Designing a minibinder against an mRNA interferase

The target is an mRNA interferase from a Chloroflexota bacterium.

Target sequence: MKRGEIYFANLDPTQGSEQRGVRPVLVVQRNEISEFTRTVVVVPFTASQVEKYRQLPSGVYVAKGVGGLREESVALCHQIRTVDRARLLNLIGELPTDVMDEIEAAMAFTLEIDLIDED

Starting binder sequence: DIESIRKLTPRVLDALEKSKVKNKEAQARKLERKVAKVIKKASKLDPKDRARLIAKFATYLKPHLIFFKMNQ

A model of the two together, with the target as the first chain:
């Protein structure tokens, strides 16, 4: 398991508008942290309401087939969460670097982190 | 290409000015400072690293532009 990989994961139980059920999730946690933790930070995908979600600054559109996704999907960076590793089922694939850059920008925006001020 | 950042920046500033976000003037100055820093850093890089930095900065601005347009 490493940053940039997509797994099917069981997200239940959940509440309200939280993404639920077995669905693709993106691992976004630094690999070095993953050596010391039983949990992992993930971003869920949805294939529902893609046109709505891709219009959000926290949404990153991912085309069908990219990263092993079988349907066009949106990564919902505002639903970033920690899950136990046991929730990760099977590996689907890995996102290319340019898509991971979009994910990083959307997460940073969502969390109000300024990525560009580094020298 | 550095010129692409110079073309993109006015669009983001225009969207910010038209938006309802707070502290627009301070946000505009911060953006202008970041653009200046990125252009300066890019001018010192070889073409491959420059293209990477420029693409990353453009990607960084995308959610901000979307947000400003949503809040008009």
């Amino acid at each position: 398991m490493k940053r940039g990989e997509i797994y099917f994961a069981n997200l239940d139980p959940t509440q309200g508008s939280e993404q639920r059920g077995v669905r693709p999730v993106l691992v976004v946690q630094r690999n070095e942290i993953s050596e010391f933790t039983r949990t992992v930070v993930v971003v869920p995908f949805t294939a529902s309401q893609v046109e709505k979600y891709r219009q959000l600054p926290s949404g990153v559109y991912v085309a069908k087939g990219v990263g092993g996704l079988r349907e066009e999907s949106v990564a919902l960076c505002h639903q970033i969460r920690t899950v136990d590793r046991a929730r990760l089922l099977n590996l689907i694939g890995e996102l290319p670097t340019d898509v991971m850059d979009e994910i990083e920008a959307a997460m940073a925006f969502t969390l109000e982190i300024d990525l560009i001020d580094e020298d | 290409d550095i010129e692409s950042i110079r073309k993109l920046t006015p669009r983001v500033l225009d969207a910010l000015e038209k938006s309802k976000v707070k502290n627009k003037e301070a946000q505009a100055r911060k953006l202008e400072r970041k653009v200046a820093k990125v252009i300066k850093k890019a001018s010192k890089l070889d073409p491959k690293d420059r293209a990477r930095l420029i693409a990353k900065f453009a990607t960084y601005l995308k959610p901000h532009l979307i947000f400003f347009k949503m809040n008009q």

All structures and changes in binding described here are computed predictions, not laboratory measurements.

Design 1. The changes are His64 to Gln and Met70 to Lys, both in the binder's third helix. His64 rests against target Phe109, and Met70 against target Pro57. The resulting binder is predicted to be looser than the starting design. No reliable bound structure emerges, so the new contacts are unknown. These nonpolar target rings may be poor partners for an amide and a charged amine.

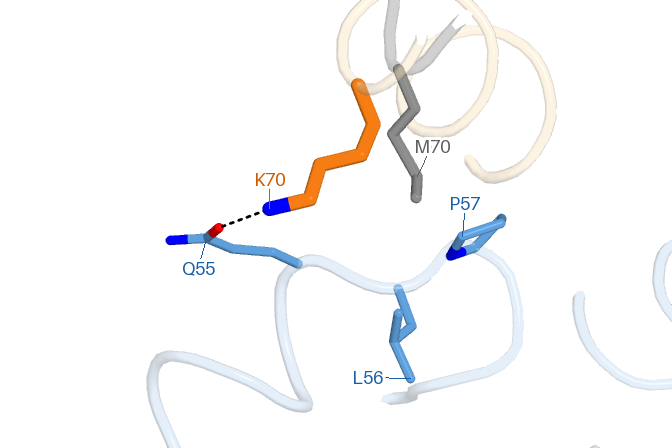
Met70 to Lys near target Gln55, Leu56 and Pro57, with the old side chain gray, the new one orange and target residues blue. These views use one predicted model apiece and draw its polar contacts as dashes; the text goes by what most predictions agree on, which may be fewer bonds.

Design 2. Next come Pro63 to Thr and Met70 to Ser. In the third helix, Pro63 touches target Pro57, Ala105 and Phe109, while Met70 shares the contact with Pro57. Together the changes make predicted binding weaker. The binder's placement is uncertain, but small hydroxyl side chains plausibly cover this hydrophobic patch less well.

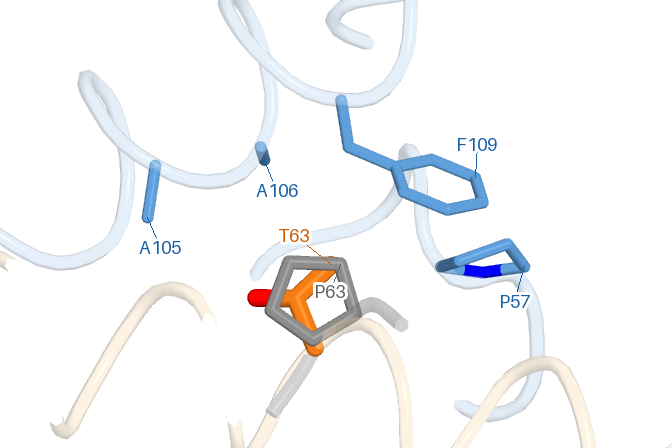
Pro63 to Thr, with target Pro57, Ala105, Ala106 and Phe109.

Design 3. Consider Lys56 to Leu and Phe57 to Met, neighbors in the third helix. Lys56 forms a salt bridge with target Glu104, and Phe57 lies against target Ile116. Relative to the starting design, predicted affinity is lowered. The complex cannot be modelled with confidence. Leucine cannot form the salt bridge and methionine lacks the rigid ring, so either change could be responsible.

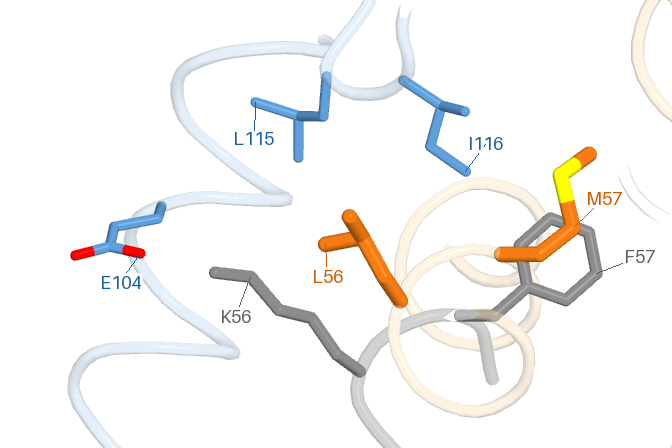
Lys56 to Leu and Phe57 to Met, with target Glu104, Leu115 and Ile116.

Design 4. Here we make Lys37 to Tyr in the second helix and Thr59 to Ser in the third. Lys37 only grazes target Asp119, while Thr59 sits against target Asp101 and Glu102. The pair strengthens predicted binding, and both changes are carried forward. Ser59 keeps the same partners, and Tyr37 lies against target Glu118. Binder Arg33 and Lys34 gain salt bridges to Glu118, and Lys34 hydrogen bonds to the backbone of target Ile116, although binder Tyr60 loses its hydrogen bond to target Asp114. A better hold on the target's acidic tail may explain the gain.

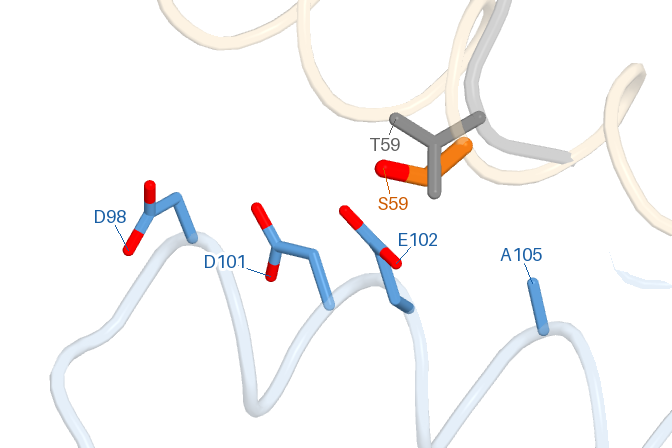
Thr59 to Ser, with target Asp98, Asp101, Glu102 and Ala105.

Design 5. The changes are Phe57 to Ile and Ile66 to His, both in the third helix. Phe57 contacts target Ile116, and Ile66 contacts the target loop at Leu56 and Pro57. The predicted consequence for complex formation is a loss. Ile57 still reaches Ile116, but His66 trades target Leu56 for Gln55, and binder Ser59 no longer packs against target Glu102. Poorer hydrophobic packing at either site is a possible cause.

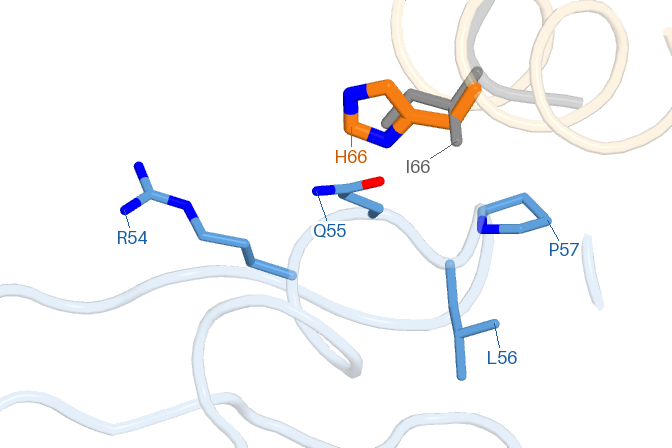
Ile66 to His, with target Arg54, Gln55, Leu56 and Pro57.

Design 6. Now take Lys34 to Gln and Val38 to Phe in the second helix. Lys34 forms salt bridges with target Asp114 and Glu118, and both packs against and hydrogen bonds to target Ile116, which Val38 scarcely reaches. This binder is predicted to be much looser than the best design so far, Design 4. Its position on the target is unresolved. Losing the salt bridges may matter in this setting, but the two changes cannot be separated.

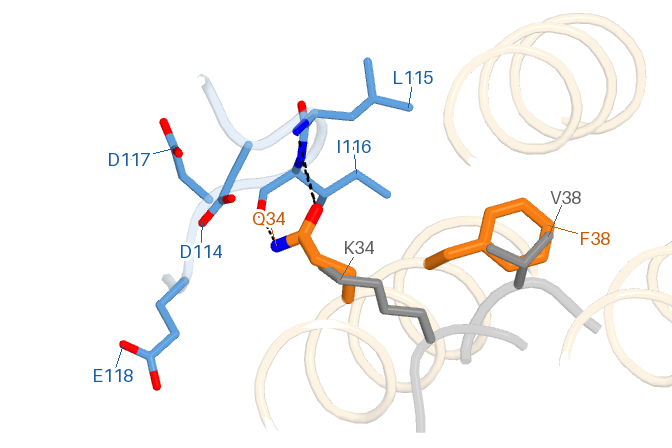
Lys34 to Gln and Val38 to Phe, with the target stretch from Asp114 to Glu118.

Design 7. Pro63 to Ala is paired with Phe67 to Ile. The old residues, a turn apart in the third helix, both touch target Pro57 and Phe109, and Pro63 also meets target Ala105. These changes make predicted binding far weaker. No dependable complex is obtained. Shrinking both side chains probably leaves their shared patch poorly covered.

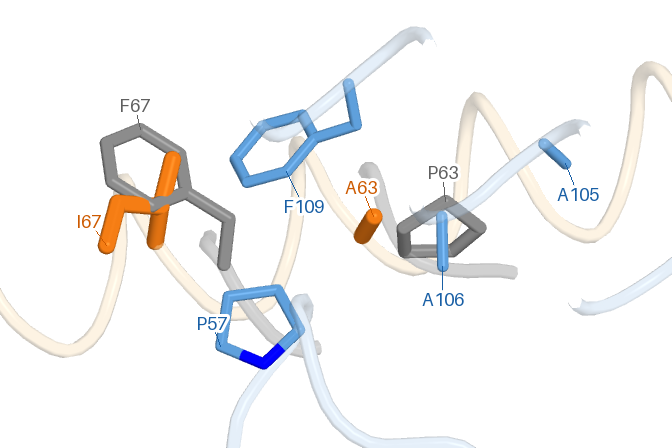
Pro63 to Ala and Phe67 to Ile, with target Pro57, Ala105, Ala106 and Phe109.

Design 8. Consider Phe57 to Asp and Met70 to Ala, which replace the third helix's contacts with target Ile116 and Pro57, respectively. Relative to the best design so far, expected affinity is sharply lowered. The binding mode is uncertain. Aspartate would bring negative charge to a hydrophobic contact on an already acidic tail, and alanine may be too short to reach the proline.

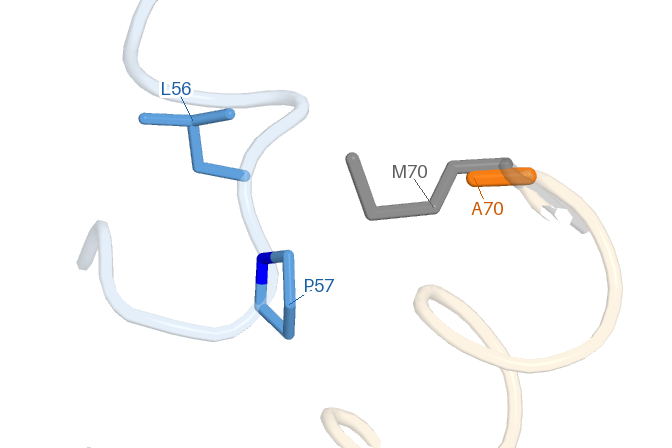
Met70 to Ala, with target Leu56 and Pro57.

Design 9. We combine Lys34 to Gln with Ile66 to Thr. Lys34 engages target Asp114, Ile116 and Glu118, while Ile66 covers target Leu56 and Pro57. The combination weakens predicted binding. Gln34 retains only the packing against Ile116, and Thr66 only that against Pro57. The likely problem is that contacts are given up at both sites with nothing to replace them.

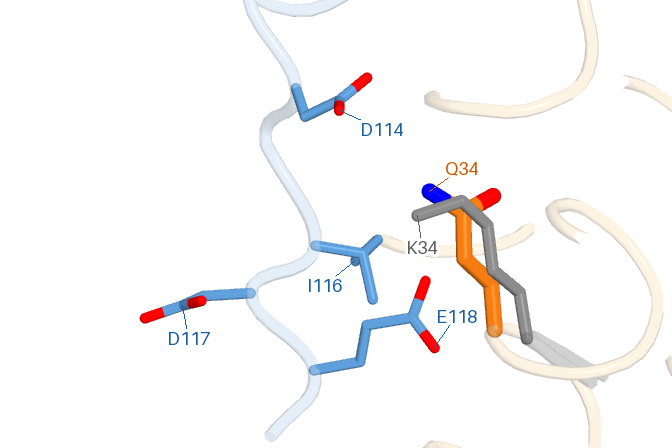
Lys34 to Gln, with target Asp114, Ile116, Asp117 and Glu118.

Design 10. The changes are Val38 to Phe and Pro63 to Arg. Val38 sits at the fringe of target Ile116, and Pro63 lies on target Pro57, Ala105 and Phe109. The predicted consequence is a large gain in binding, and both changes are kept. Phe38 now packs against Ile116. Arg63 lies along target Pro57, Ala106 and Phe109, hydrogen bonds to the backbone of target Pro57 and Gly59, and forms a salt bridge with target Glu102. Arginine seems well suited here, with a hydrocarbon stem for the nonpolar patch and a charged tip for the oxygens beyond. Phe38 may also contribute, and the gain comes despite binder Lys30 losing target Asp114 and binder Lys34 losing Ile116.

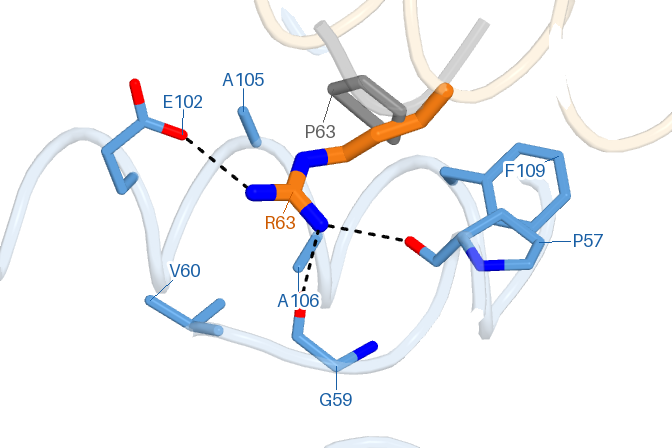
Pro63 to Arg, with target Pro57, Gly59, Glu102, Ala106 and Phe109.

Design 11. Next are Lys34 to His and Tyr60 to Glu. Lys34 pairs with target Asp114. Tyr60, in the third helix, nestles against target Ala108, Phe109 and Leu115 and hydrogen bonds to the backbone of target Ile113. This binder is predicted to be far looser than the best design so far, now Design 10. No trustworthy placement is found. A carboxylate is probably a poor substitute for a ring in these nonpolar surroundings, and histidine may also give up the salt bridge.

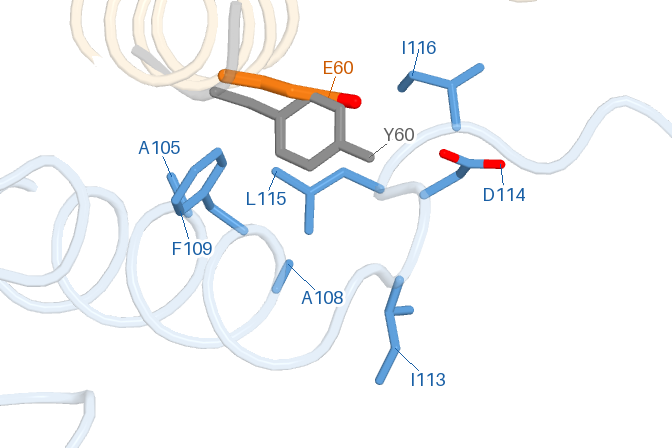
Tyr60 to Glu, with target Ala108, Phe109, Ile113 and Leu115.

Design 12. Arg52 to Met accompanies Arg63 to Trp. In the third helix, Arg52 forms a salt bridge with target Asp101, while Arg63 links target Glu102 to the loop around target Pro57. The changes make predicted binding much weaker. The bound structure is too uncertain to read, but removing two positive charges that face an acidic helix is a plausible cause.

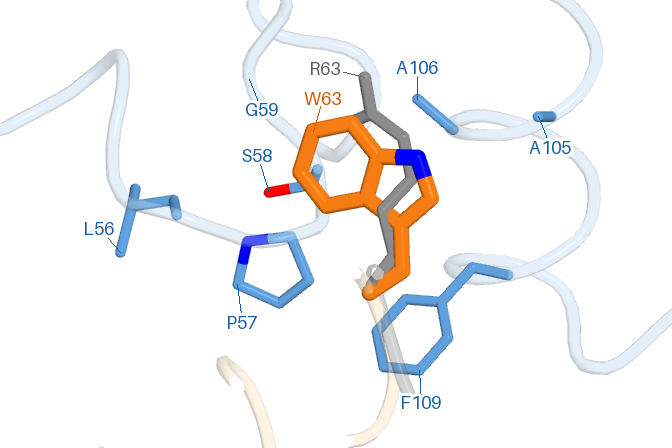
Arg63 to Trp, with target Pro57, Gly59, Ala106 and Phe109.

Design 13. Consider Phe38 to Gln and Phe57 to Tyr. The two rings, one from each contacting helix, meet at target Ile116. Relative to the best design so far, predicted affinity is lowered. Gln38 still touches Ile116, Tyr57 switches to target Leu115, and binder Lys34 adds packing against target Asp114. The result suggests that Ile116 prefers a wholly nonpolar cover.

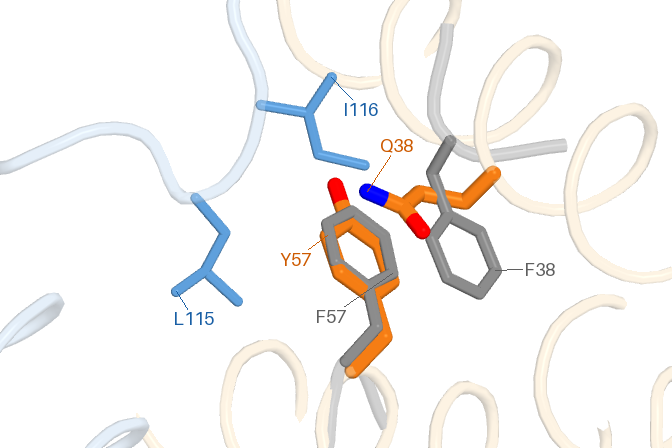
Phe38 to Gln and Phe57 to Tyr, with target Leu115 and Ile116.

Design 14. We make Lys34 to Gln and Tyr37 to Leu. Lys34 forms a salt bridge with target Asp114, and Tyr37 rests on target Glu118. The pair greatly strengthens predicted binding, and both changes are carried forward. Gln34 packs against target Asp114 and Ile116 and hydrogen bonds to the backbone of target Leu115 and Ile116, while Leu37 touches Ile116 as well as Glu118. Binder Lys30 gains a hydrogen bond to the backbone of target Glu112, though binder Leu53 loses its packing on Ile116 and binder Lys56 a salt bridge to target Asp101. Gln34 also appears in Designs 6 and 9, which lose ground, so its value probably depends on context, perhaps on Leu37 and Phe38 holding the tail where the amide can reach its backbone.

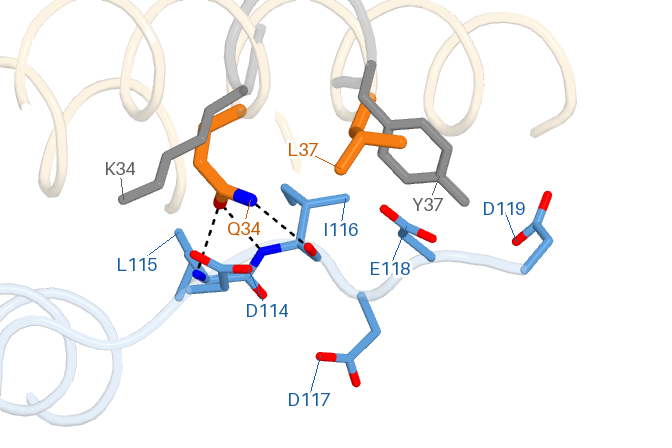
Lys34 to Gln and Tyr37 to Leu, with the target stretch from Asp114 to Asp119.

Design 15. The changes are Leu53 to Lys and Arg63 to Pro. Leu53, in the third helix, only brushes target Ile116, whereas Arg63 bonds to target Pro57, Gly59 and Glu102. Against Design 14, the predicted consequence is a large loss of binding. Lys53 finds no lasting partner, and Pro63 packs against target Pro57, Ala105 and Phe109 without any polar bonds. The binder shifts, making new contacts near the tail's end but breaking the backbone hydrogen bonds from Lys30 to target Glu112 and from Gln34 to target Leu115. Losing the arginine anchor may allow this slippage.

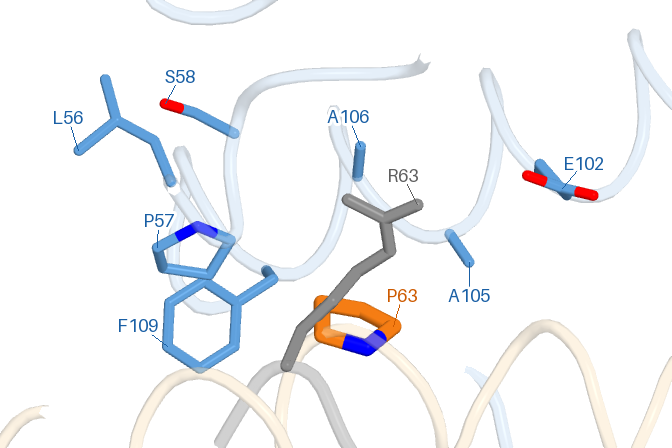
Arg63 to Pro, with target Pro57, Glu102, Ala105 and Phe109.

Design 16. Now take Lys30 to Phe and Arg63 to Ala. Lys30, in the second helix, hydrogen bonds to the backbone of target Glu112, and Arg63 spans from the target's Pro57 loop to its Glu102. This binder is predicted to be looser than the best design so far. Phe30 lies against target Asp114, Ala63 keeps only packing on target Pro57 and Phe109, and binder Ser59 loses a hydrogen bond to Glu102. Added packing, including binder Tyr60 on target Ala105, apparently cannot replace the polar bonds.

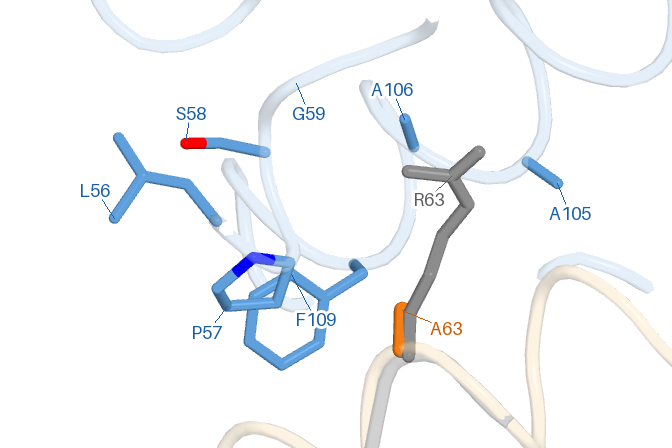
Arg63 to Ala, with target Pro57, Gly59, Ala106 and Phe109.

Design 17. Arg63 to Ala is paired with His64 to Ala. Both old residues touch target Phe109, and Arg63 also makes its loop hydrogen bonds and salt bridge. The changes make predicted binding weaker. Both alanines still reach Phe109, but the arginine's bonds are gone, as are the hydrogen bonds from binder Ser59 to target Glu102 and from binder Tyr60 to target Ile113. Every design that removes Arg63 fares worse, which suggests it matters, although it is never changed alone.

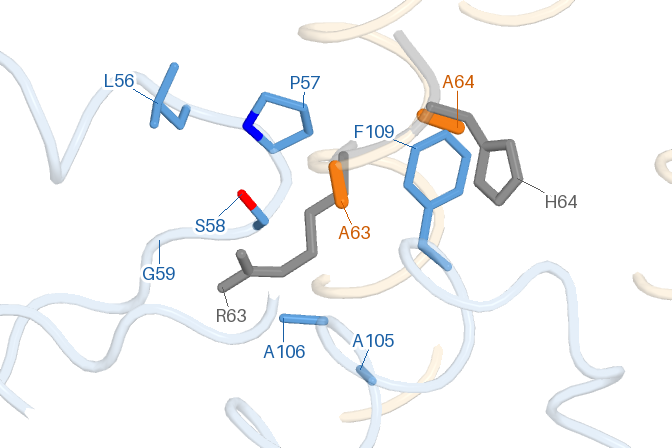
Arg63 to Ala and His64 to Ala, with target Pro57, Gly59, Ala106 and Phe109.

Design 18. Consider Lys30 to Glu and Lys41 to Arg in the second helix. Lys30 bonds to the backbone of target Glu112, and Lys41 makes only glancing contact with target Ile116. Relative to the best design so far, predicted affinity is lowered. Arg41 gains a salt bridge with target Asp119 and a hydrogen bond to the backbone of target Asp117. Binder Arg33 and Gln34 gain bonds to target Asp114, but Glu30 sits close to that same negative charge, and Gln34 stops packing against Ile116. Repulsion and lost contacts probably outweigh the additions.

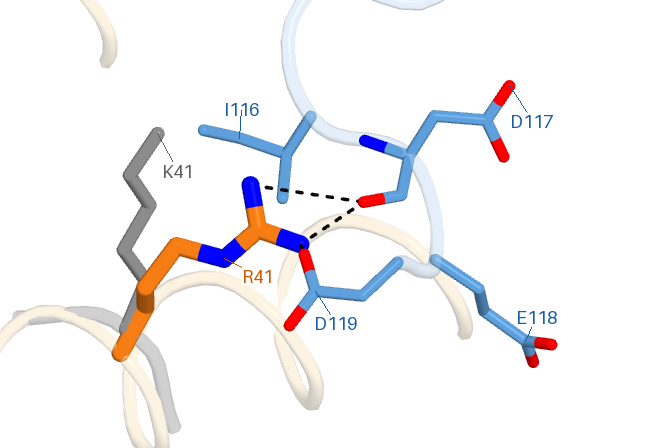
Lys41 to Arg, with target Ile116, Asp117, Glu118 and Asp119.

The best design overall is Design 14, which has a confidently modelled interface and is predicted to bind far better than the start. It carries Lys34 to Gln, Lys37 to Leu, Val38 to Phe, Thr59 to Ser and Pro63 to Arg.

Final binder sequence: DIESIRKLTPRVLDALEKSKVKNKEAQARKLERQVALFIKKASKLDPKDRARLIAKFASYLKRHLIFFKMNQ

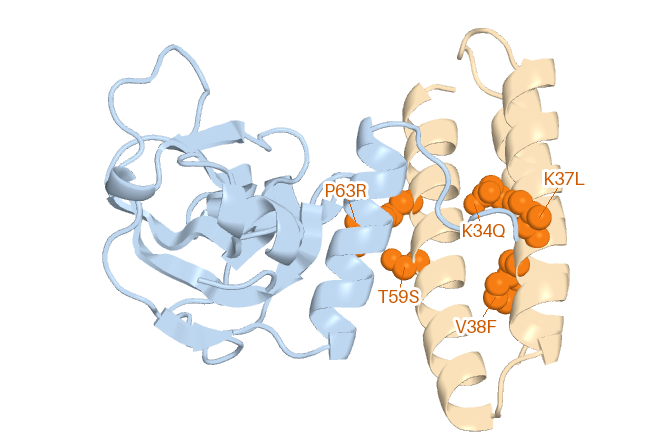
The final complex, with the target pale blue, the binder pale orange and the side chains that differ from the start as orange spheres.

What does this target want? Since changes come in pairs, preferences at single positions remain inferences. At the target's tail, the predictions favor hydrophobic side chains around Ile116, supplied by binder Leu37, Phe38 and Phe57. With those in place, they favor binder Gln34 and Lys30 for backbone hydrogen bonds, with binder Arg33 pairing with target Glu118.

Along the target's acidic helix, they favor binder Arg52 and Lys56 opposite target Asp101 and Glu104, and a small hydroxyl, binder Ser59, beside target Glu102. Binder Arg63 joins that glutamate to the backbone of the neighboring loop. Binder Tyr60 supplies a ring against target Ala108, Phe109 and Leu115, while binder His64, Ile66, Phe67 and Met70 provide the bulk to cover target Pro57 and Phe109.

The predictions argue against placing negative charge near the target's tail, shrinking the hydrophobic contacts or making them more polar, and removing the positive charges that face the acidic helix.